# A nanobody against a helical face of Cas2

The nanobody covered a helix and the adjoining loop on the CRISPR-associated endoribonuclease Cas2 from the PVC group of bacteria. Charged side chains clustered at one end of this surface, small and nonpolar ones lay along the middle, and histidines marked the turn into the loop. All structures here were computed, and every statement about binding is a prediction from a modeled interface, not a measurement.

Target sequence: MKTNPITHRRHYVITYDVSDDKRRNRIFKTLYDHGDHVQFSVFVCQLTKRERVDLMAKLTHIVNHKEDQIMLIDLGTAQTDCRTLIQTVGKAYYPLTSTFIV

Starting nanobody: QVQLQESGGGLVQAGGSLRLSCAGSGRFDDVEFIAWFRQAPGKEREFVSSIIMETGSTVYRDSVKGRFTIARDNAANAVYLQMNSLKPEDTAVYYCAAGLDGAPHFYWGQGTQVTVSS

This is the structural model for those sequences.
Amino acid sequence: MKTNPITHRRHYVITYDVSDDKRRNRIFKTLYDHGDHVQFSVFVCQLTKRERVDLMAKLTHIVNHKEDQIMLIDLGTAQTDCRTLIQTVGKAYYPLTSTFIV
Amino acid sequence: QVQLQESGGGLVQAGGSLRLSCAGSGRFDDVEFIAWFRQAPGKEREFVSSIIMETGSTVYRDSVKGRFTIARDNAANAVYLQMNSLKPEDTAVYYCAAGLDGAPHFYWGQGTQVTVSS
Repeated sequence: MKTNPITHRRHYVITYDVSDDKRRNRIFKTLYDHGDHVQFSVFVCQLTKRERVDLMAKLTHIVNHKEDQIMLIDLGTAQTDCRTLIQTVGKAYYPLTSTFIV
Repeated sequence: QVQLQESGGGLVQAGGSLRLSCAGSGRFDDVEFIAWFRQAPGKEREFVSSIIMETGSTVYRDSVKGRFTIARDNAANAVYLQMNSLKPEDTAVYYCAAGLDGAPHFYWGQGTQVTVSS
């Protein structure tokens, strides 16, 4: 059996709408440790289940639960090339880190 | 899909202790983390502490670190918050919240009042 839920990686698009400069900077730095910064307030992250849950808990600590919103969008397993799932108009999307190729 | 109920609140003197419980039903086995929040009258709801259910890893807001402890209750579908060295500024309604995989929002309990008198 090749899959382990803790070690199996999935791609996520993570977007945030956070008005406070301090919280926004903390969220940016937190996400920068986990993925590629692809647009203003948008990251693409390749995460195991454990990493996603850890990240969710960190973000829960930072946000104002009345004012802020962070969305995590599951694009599927790391075997899927994100470029087949993400279309752009204008500047092309190029991952800044290596993706799994299976 | 998960229901949460807080208990253990009450009136306590400054320097005292309380233990809050967050009991879950429904899809509690699917809960990925539990977080405690608190809200004083006229104030925003603020994060207090969280625990990742699978690993036991914890996070605390700075003002409670060293005084509060969050942990799973191994004997029950529950998480507790042990609150020591309580201060009047800890006075609030305490809520637990659950994050589930695939859920679009947290599931919240109804809250339990903690009042710390000088």

Residues are numbered sequentially along each chain, not by an antibody convention.

In the starting model, binder E32 in CDR1 and D101 in CDR3 both formed salt bridges with target R52. Binder F33 rested against target M56 and T60, while I52, T55 and V59 of CDR2 lined the helix. Binder F37, F47 and F106 gathered around target T60, H61 and H65.

## The charged end and middle of the helix

For the E32→L/D101→R variant, predicted binding deteriorated sharply relative to the starting design. Both acidic partners of target R52 were gone, one replaced by a hydrocarbon and the other by a positive charge. The binder could no longer be placed reliably, so lost attraction and added repulsion are only inferred. Neither change was kept.

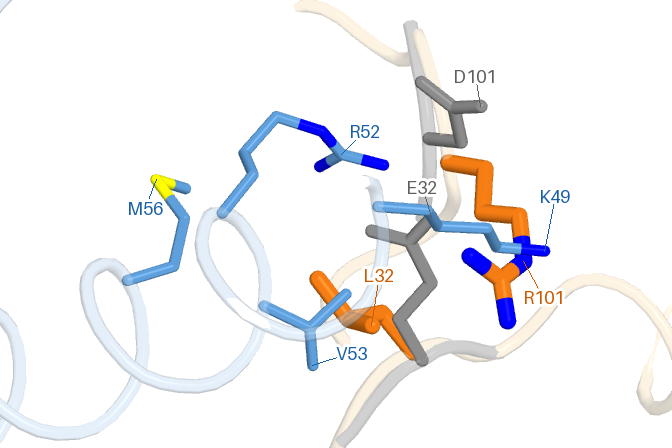
E32→L/D101→R is overlaid on the earlier pose, with old side chains gray, new ones orange, and target K49, R52, V53 and M56 blue. Dashes in these pictures mark polar contacts in a single prediction; the discussion ignores those that don't recur across predictions.

For I52→D, the computed verdict was strongly unfavorable, and the starting design stayed. The binder's isoleucine had lain against target V53, D54 and A57, whereas aspartate gave no dependable bound arrangement. A carboxylate there would probably lose water against nonpolar side chains while being repelled by target D54.

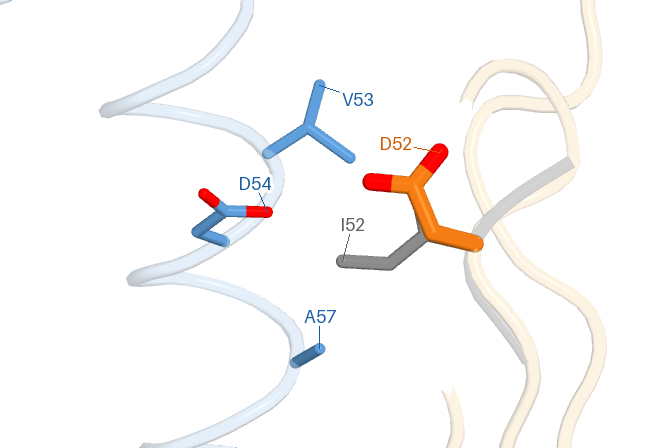
I52→D is overlaid on the earlier pose beside target V53, D54 and A57.

With E32→D/E54→M/T55→Y/F106→H, expected affinity held about steady. Binder D32 preserved the salt bridge to target R52, and M54 gave up only a glancing contact with target I6. Binder Y55 added a hydrogen bond to target D54, while H106 gained one to target T60 but left H65. Elsewhere, binder F33 reached target A57, binder F47 lost target T60, and binder I52 lost target D54 and A57. Gains and losses may have canceled, and the set was not adopted.

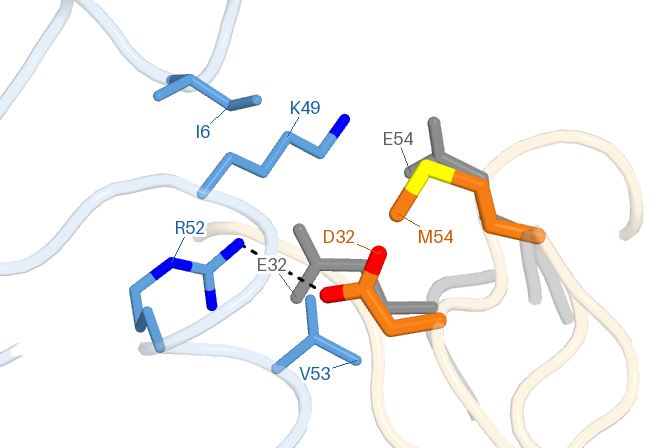
E32→D/E54→M is shown with target I6, K49, R52 and V53.

Introduced into the starting design, T55→W/S57→R tightened predicted binding. In CDR2, threonine had touched only target R50, but tryptophan spread across R50 and V53 and hydrogen-bonded to D54. Binder R57 formed a salt bridge with target D54, where serine had made no lasting contact, and binder E54 gained one with target K49. The broad ring, the charge pairing or both could have helped. Both changes entered the best design so far.

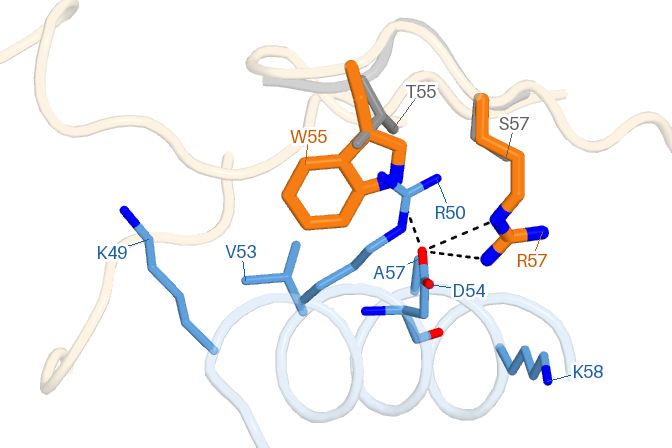
T55→W/S57→R is shown with target K49, R50, V53, D54, A57 and K58.

For E32→L/W55→T/R57→S/D101→E, modeled binding deteriorated greatly, and the variant was dropped. It undid both recent CDR2 changes and removed one acidic partner of target R52, leaving no trustworthy placement. Since binder T55 and S57 had supported a bound model at the start, and E101 retained its charge, suspicion fell mainly on L32.

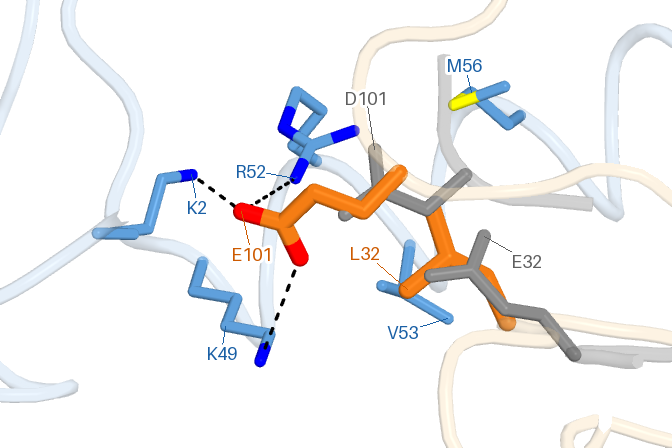
E32→L/D101→E is shown with target K2, K49, R52, V53 and M56.

## Along the helix, from target H61 to R52

The predicted verdict on V59→I was favorable. Valine at this CDR2 position had reached only target H61, while isoleucine also met A57 and K58. One extra carbon apparently filled space along the helix without adding a polar group in need of a partner. The change joined the best design so far.

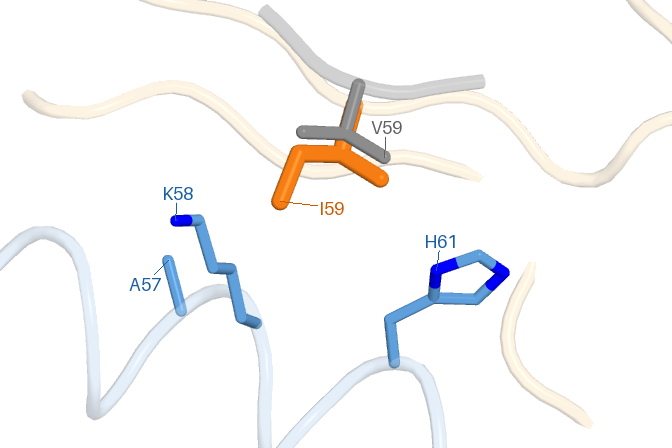
V59→I is shown with target A57, K58 and H61.

When the binder was modified by D101→E, its computed affinity stayed about level. The longer CDR3 side chain kept the salt bridge to target R52 and also lay against that residue. The added contact brought no clear benefit, so aspartate remained.

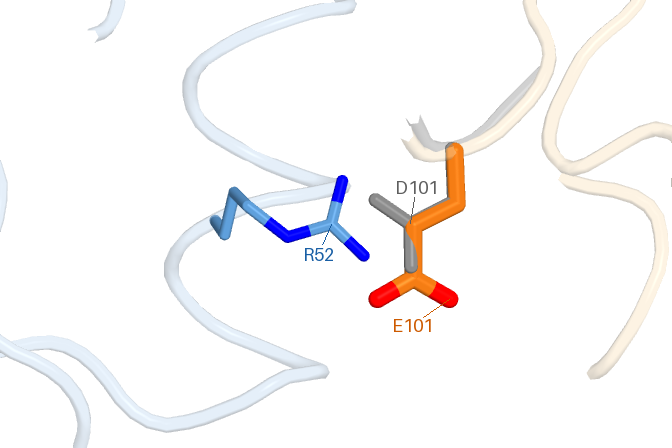
D101→E is shown with target R52.

Built into the best design so far, I52→Y/I59→V greatly loosened predicted binding and was discarded. The two isoleucines had covered the helix from target V53 to H61, and their replacements yielded no reliable complex. Binder V59 had been compatible with a bound model in the otherwise identical earlier design, which implicated the tyrosine. Its ring was probably too large for the space over target V53 and A57.

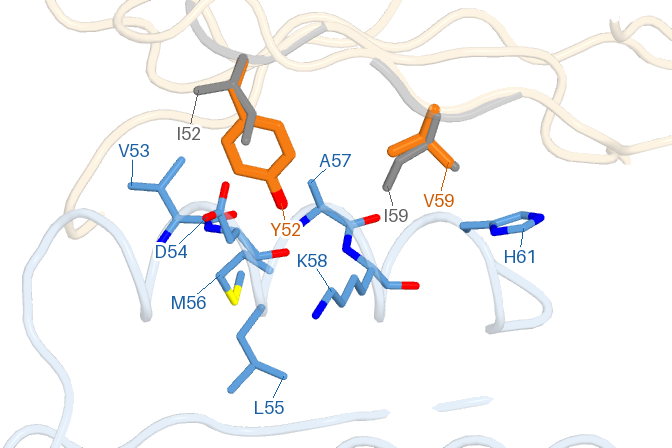
I52→Y/I59→V is overlaid on the earlier pose along target V53 through K58, and H61.

For the R57→N variant, binding was predicted to persist essentially unchanged. By now binder R57 paired with target D54 but also lay against the like-charged K58. Asparagine only grazed target R50 and D54, and binder W55 lost its hydrogen bond to the latter. The arginine's attraction may have been offset by repulsion, leaving little to lose. The change was not kept.

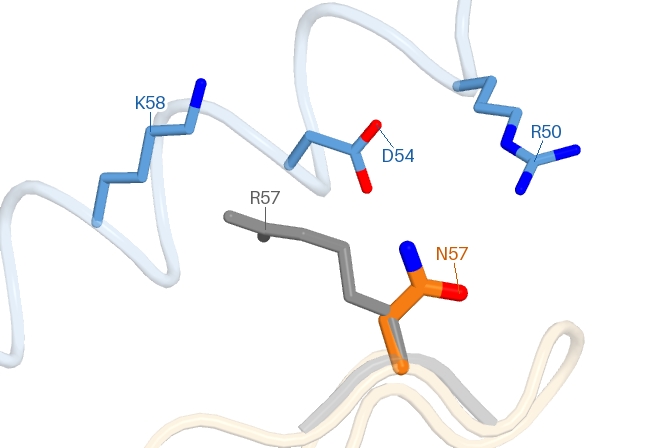
R57→N is shown with target R50, D54 and K58.

## CDR1 and CDR3 beside target T60 and R52

For F33→E, the modeled verdict was heavily unfavorable, and phenylalanine stayed. Its ring had covered target M56 and T60, while the glutamate variant could not be positioned with confidence. Neither target residue offers a positive charge, so burying an acid against them was probably costly.

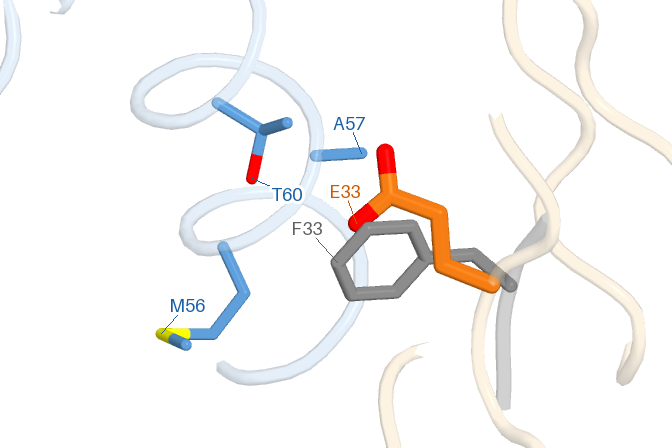
F33→E is overlaid on the earlier pose beside target M56, A57 and T60.

With D101→N, expected affinity held steady, and the best design so far was unchanged. The neutral amide replaced the salt bridge to target R52 with a hydrogen bond and close contact. A charge at binder position 101 seemed dispensable, perhaps because binder E32 already supplied one.

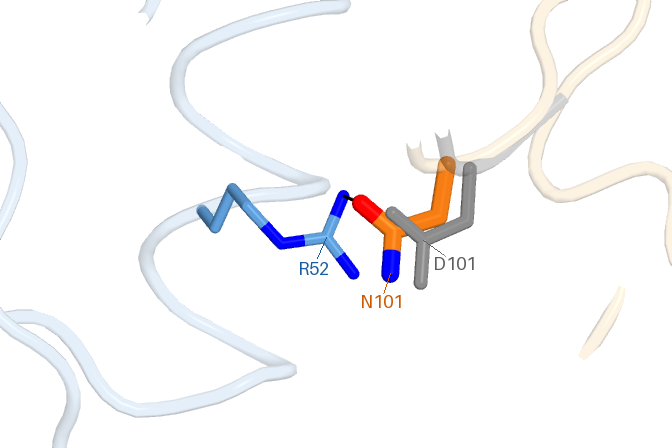
D101→N is shown with target R52.

Placed in the same design, D101→P also preserved predicted binding, without being adopted. Proline has no polar side chain and only brushed target R52. Even the hydrogen bond thus appeared optional, a reminder that a visible interaction need not contribute much.

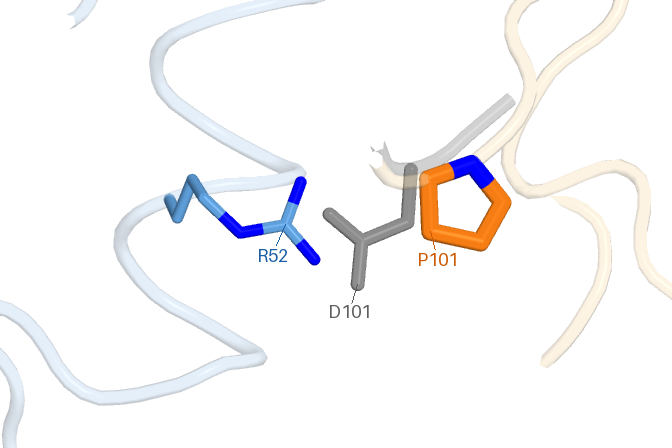
D101→P is shown with target R52.

## CDR2 and its neighbors around target V53 and D54

For R57→S/D101→E, computed binding remained about the same, and the pair was set aside. Binder S57 gave up both the salt bridge to target D54 and the closeness to K58, retaining only a faint touch on R50. Binder E101 again lay along target R52 and paired with it. As a second neutral replacement of binder R57, this suggested that W55 had supplied most of their earlier joint gain.

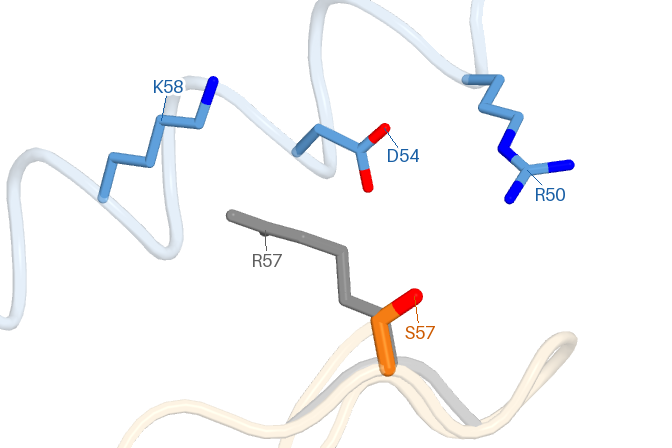
R57→S is shown with target R50, D54 and K58.

The predicted verdict on W55→T/R57→S/I59→V/D101→E was unfavorable, and it was not kept. Binder T55 and S57 made no persistent contacts, V59 reached only target H61, and E101 paired with target K49 instead of R52. Reduced coverage of the helix by binder positions 55 and 59 was the likely cost.

This variant also offered a useful comparison. It differed from the earlier E32→L/W55→T/R57→S/D101→E variant only in retaining binder E32, yet it kept a defined bound arrangement. That supported an anchoring role for the glutamate.

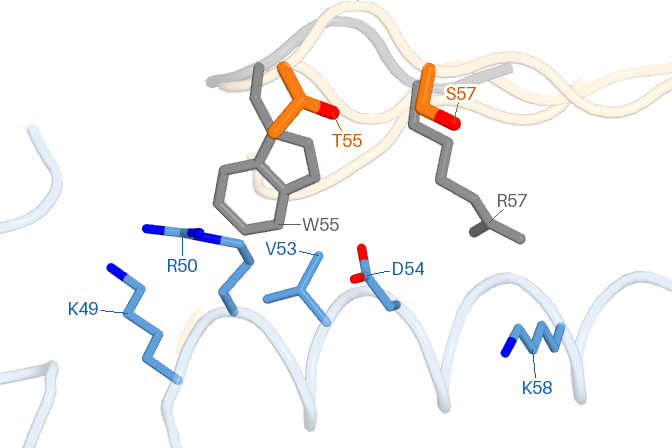
W55→T/R57→S is shown with target K49, R50, V53, D54 and K58.

Through F33→L/I52→V/R57→S/D101→E, predicted affinity rose, and all four changes entered the best design so far. Binder L33 touched target A57 and T60, where phenylalanine had touched M56 and T60. Binder V52 kept only target V53, S57 traded arginine's contacts for light ones with target R50 and D54, and E101 lay against target R52 with the salt bridge intact.

Because R57→S/D101→E had been neutral, the two smaller hydrophobic residues were the likely source of the gain, though neither was tested alone. They may have let the loops sit more comfortably, but the contacts alone did not explain the improvement.

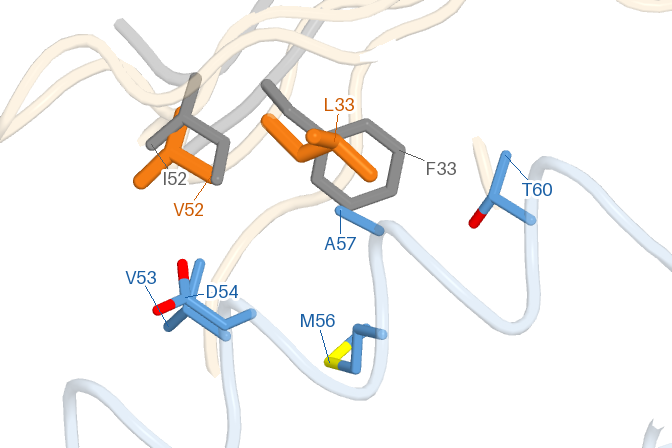
F33→L/I52→V is shown with target V53, D54, M56, A57 and T60.

Engineered into this new background, W55→D loosened modeled binding and was rejected. Aspartate formed a salt bridge with target R50, but lost the ring's contact with target V53 and placed negative charge near target D54. Target K49 also switched partners from binder E54 to E101. The new charge pair apparently could not repay the lost surface and added repulsion.

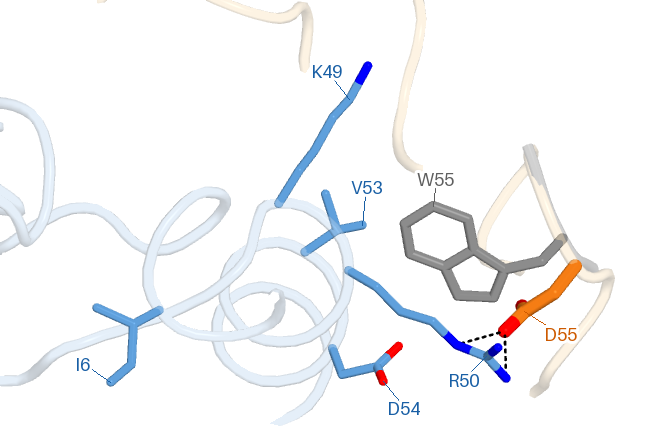
W55→D is shown with target I6, K49, R50, V53 and D54.

For L33→G/W55→M, predicted binding deteriorated severely, and neither change was kept. No credible complex emerged. Glycine removed the side chain that had met target A57 and T60 and may have made CDR1 more flexible. Methionine lacked the flat ring and hydrogen-bond donor that tryptophan had presented to target R50, V53 and D54. The two effects could not be separated.

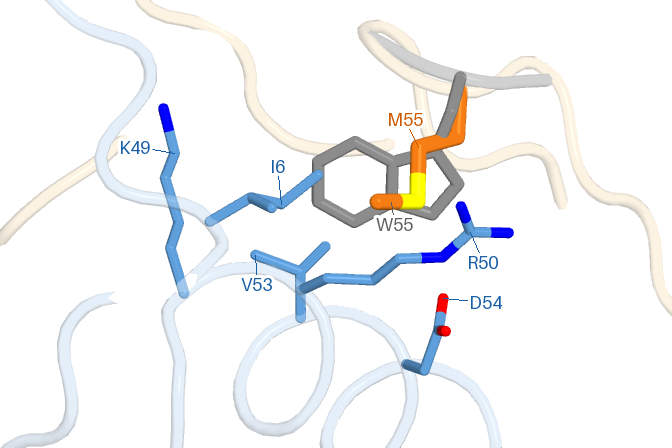
W55→M is overlaid on the earlier pose beside target I6, K49, R50, V53 and D54.

For V52→K/E101→D, the computed verdict was strongly unfavorable, and the pair was dropped. Binder V52 had rested on target V53 and binder E101 had paired with target R52, but the variant had no reliable placement. Aspartate at binder position 101 had been acceptable before, making lysine the likelier cause. Its long, charged chain probably suited this nonpolar site poorly, even with target D54 nearby.

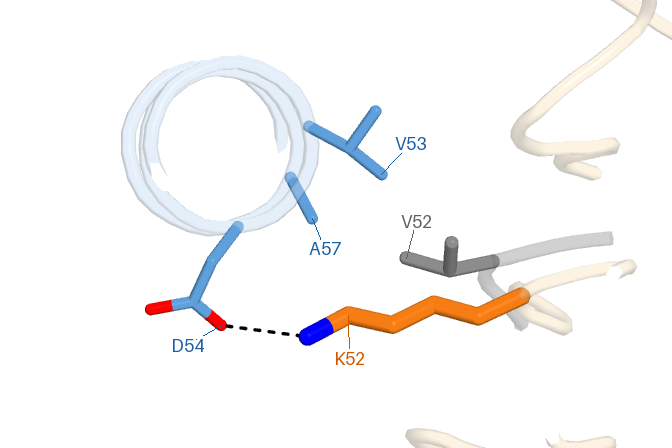
V52→K is shown with target V53, D54 and A57.

## The whole interface

The best design overall carried F33→L/I52→V/T55→W/V59→I/D101→E, with binder position 57 back at its original serine. Its predicted binding was far better than that of the starting nanobody, although confidence in the modeled interface was only moderate.

Final nanobody: QVQLQESGGGLVQAGGSLRLSCAGSGRFDDVELIAWFRQAPGKEREFVSSIVMEWGSTIYRDSVKGRFTIARDNAANAVYLQMNSLKPEDTAVYYCAAGLEGAPHFYWGQGTQVTVSS

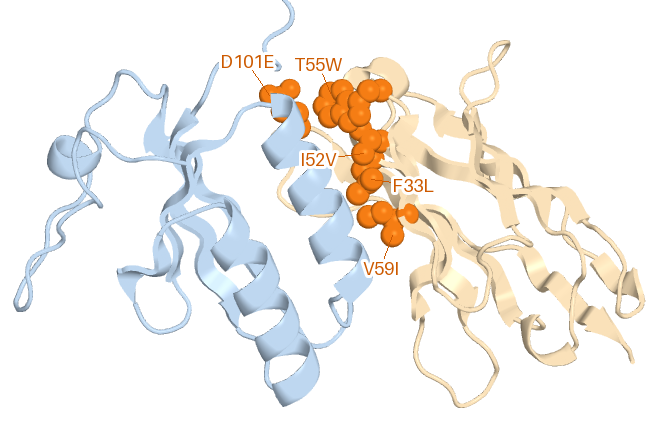
The final complex is shown with the target pale blue, the binder pale orange, and side chains that differ from the start as orange spheres.

The predictions favored a binder that covered the helix with well-sized hydrophobic side chains and kept an acid at binder position 32 opposite target R52. On the binder, that meant leucine or phenylalanine at 33 and valine or isoleucine at 52, with the smaller pair present in the best design. It also meant tryptophan at 55, across target R50, V53 and D54, and isoleucine at 59, against target A57, K58 and H61. Binder F37, F47, F106 and W108 covered the region around target T60, H61 and H65, though none was tested individually.

Binder positions 57 and 101 tolerated several residues, and their salt bridges appeared optional. The predictions argued against removing the acid at binder position 32, putting charge or a large ring at 52, or placing an acid at 33 or 55. Glycine at 33 and arginine at 101 also warranted caution, although each appeared only alongside another change.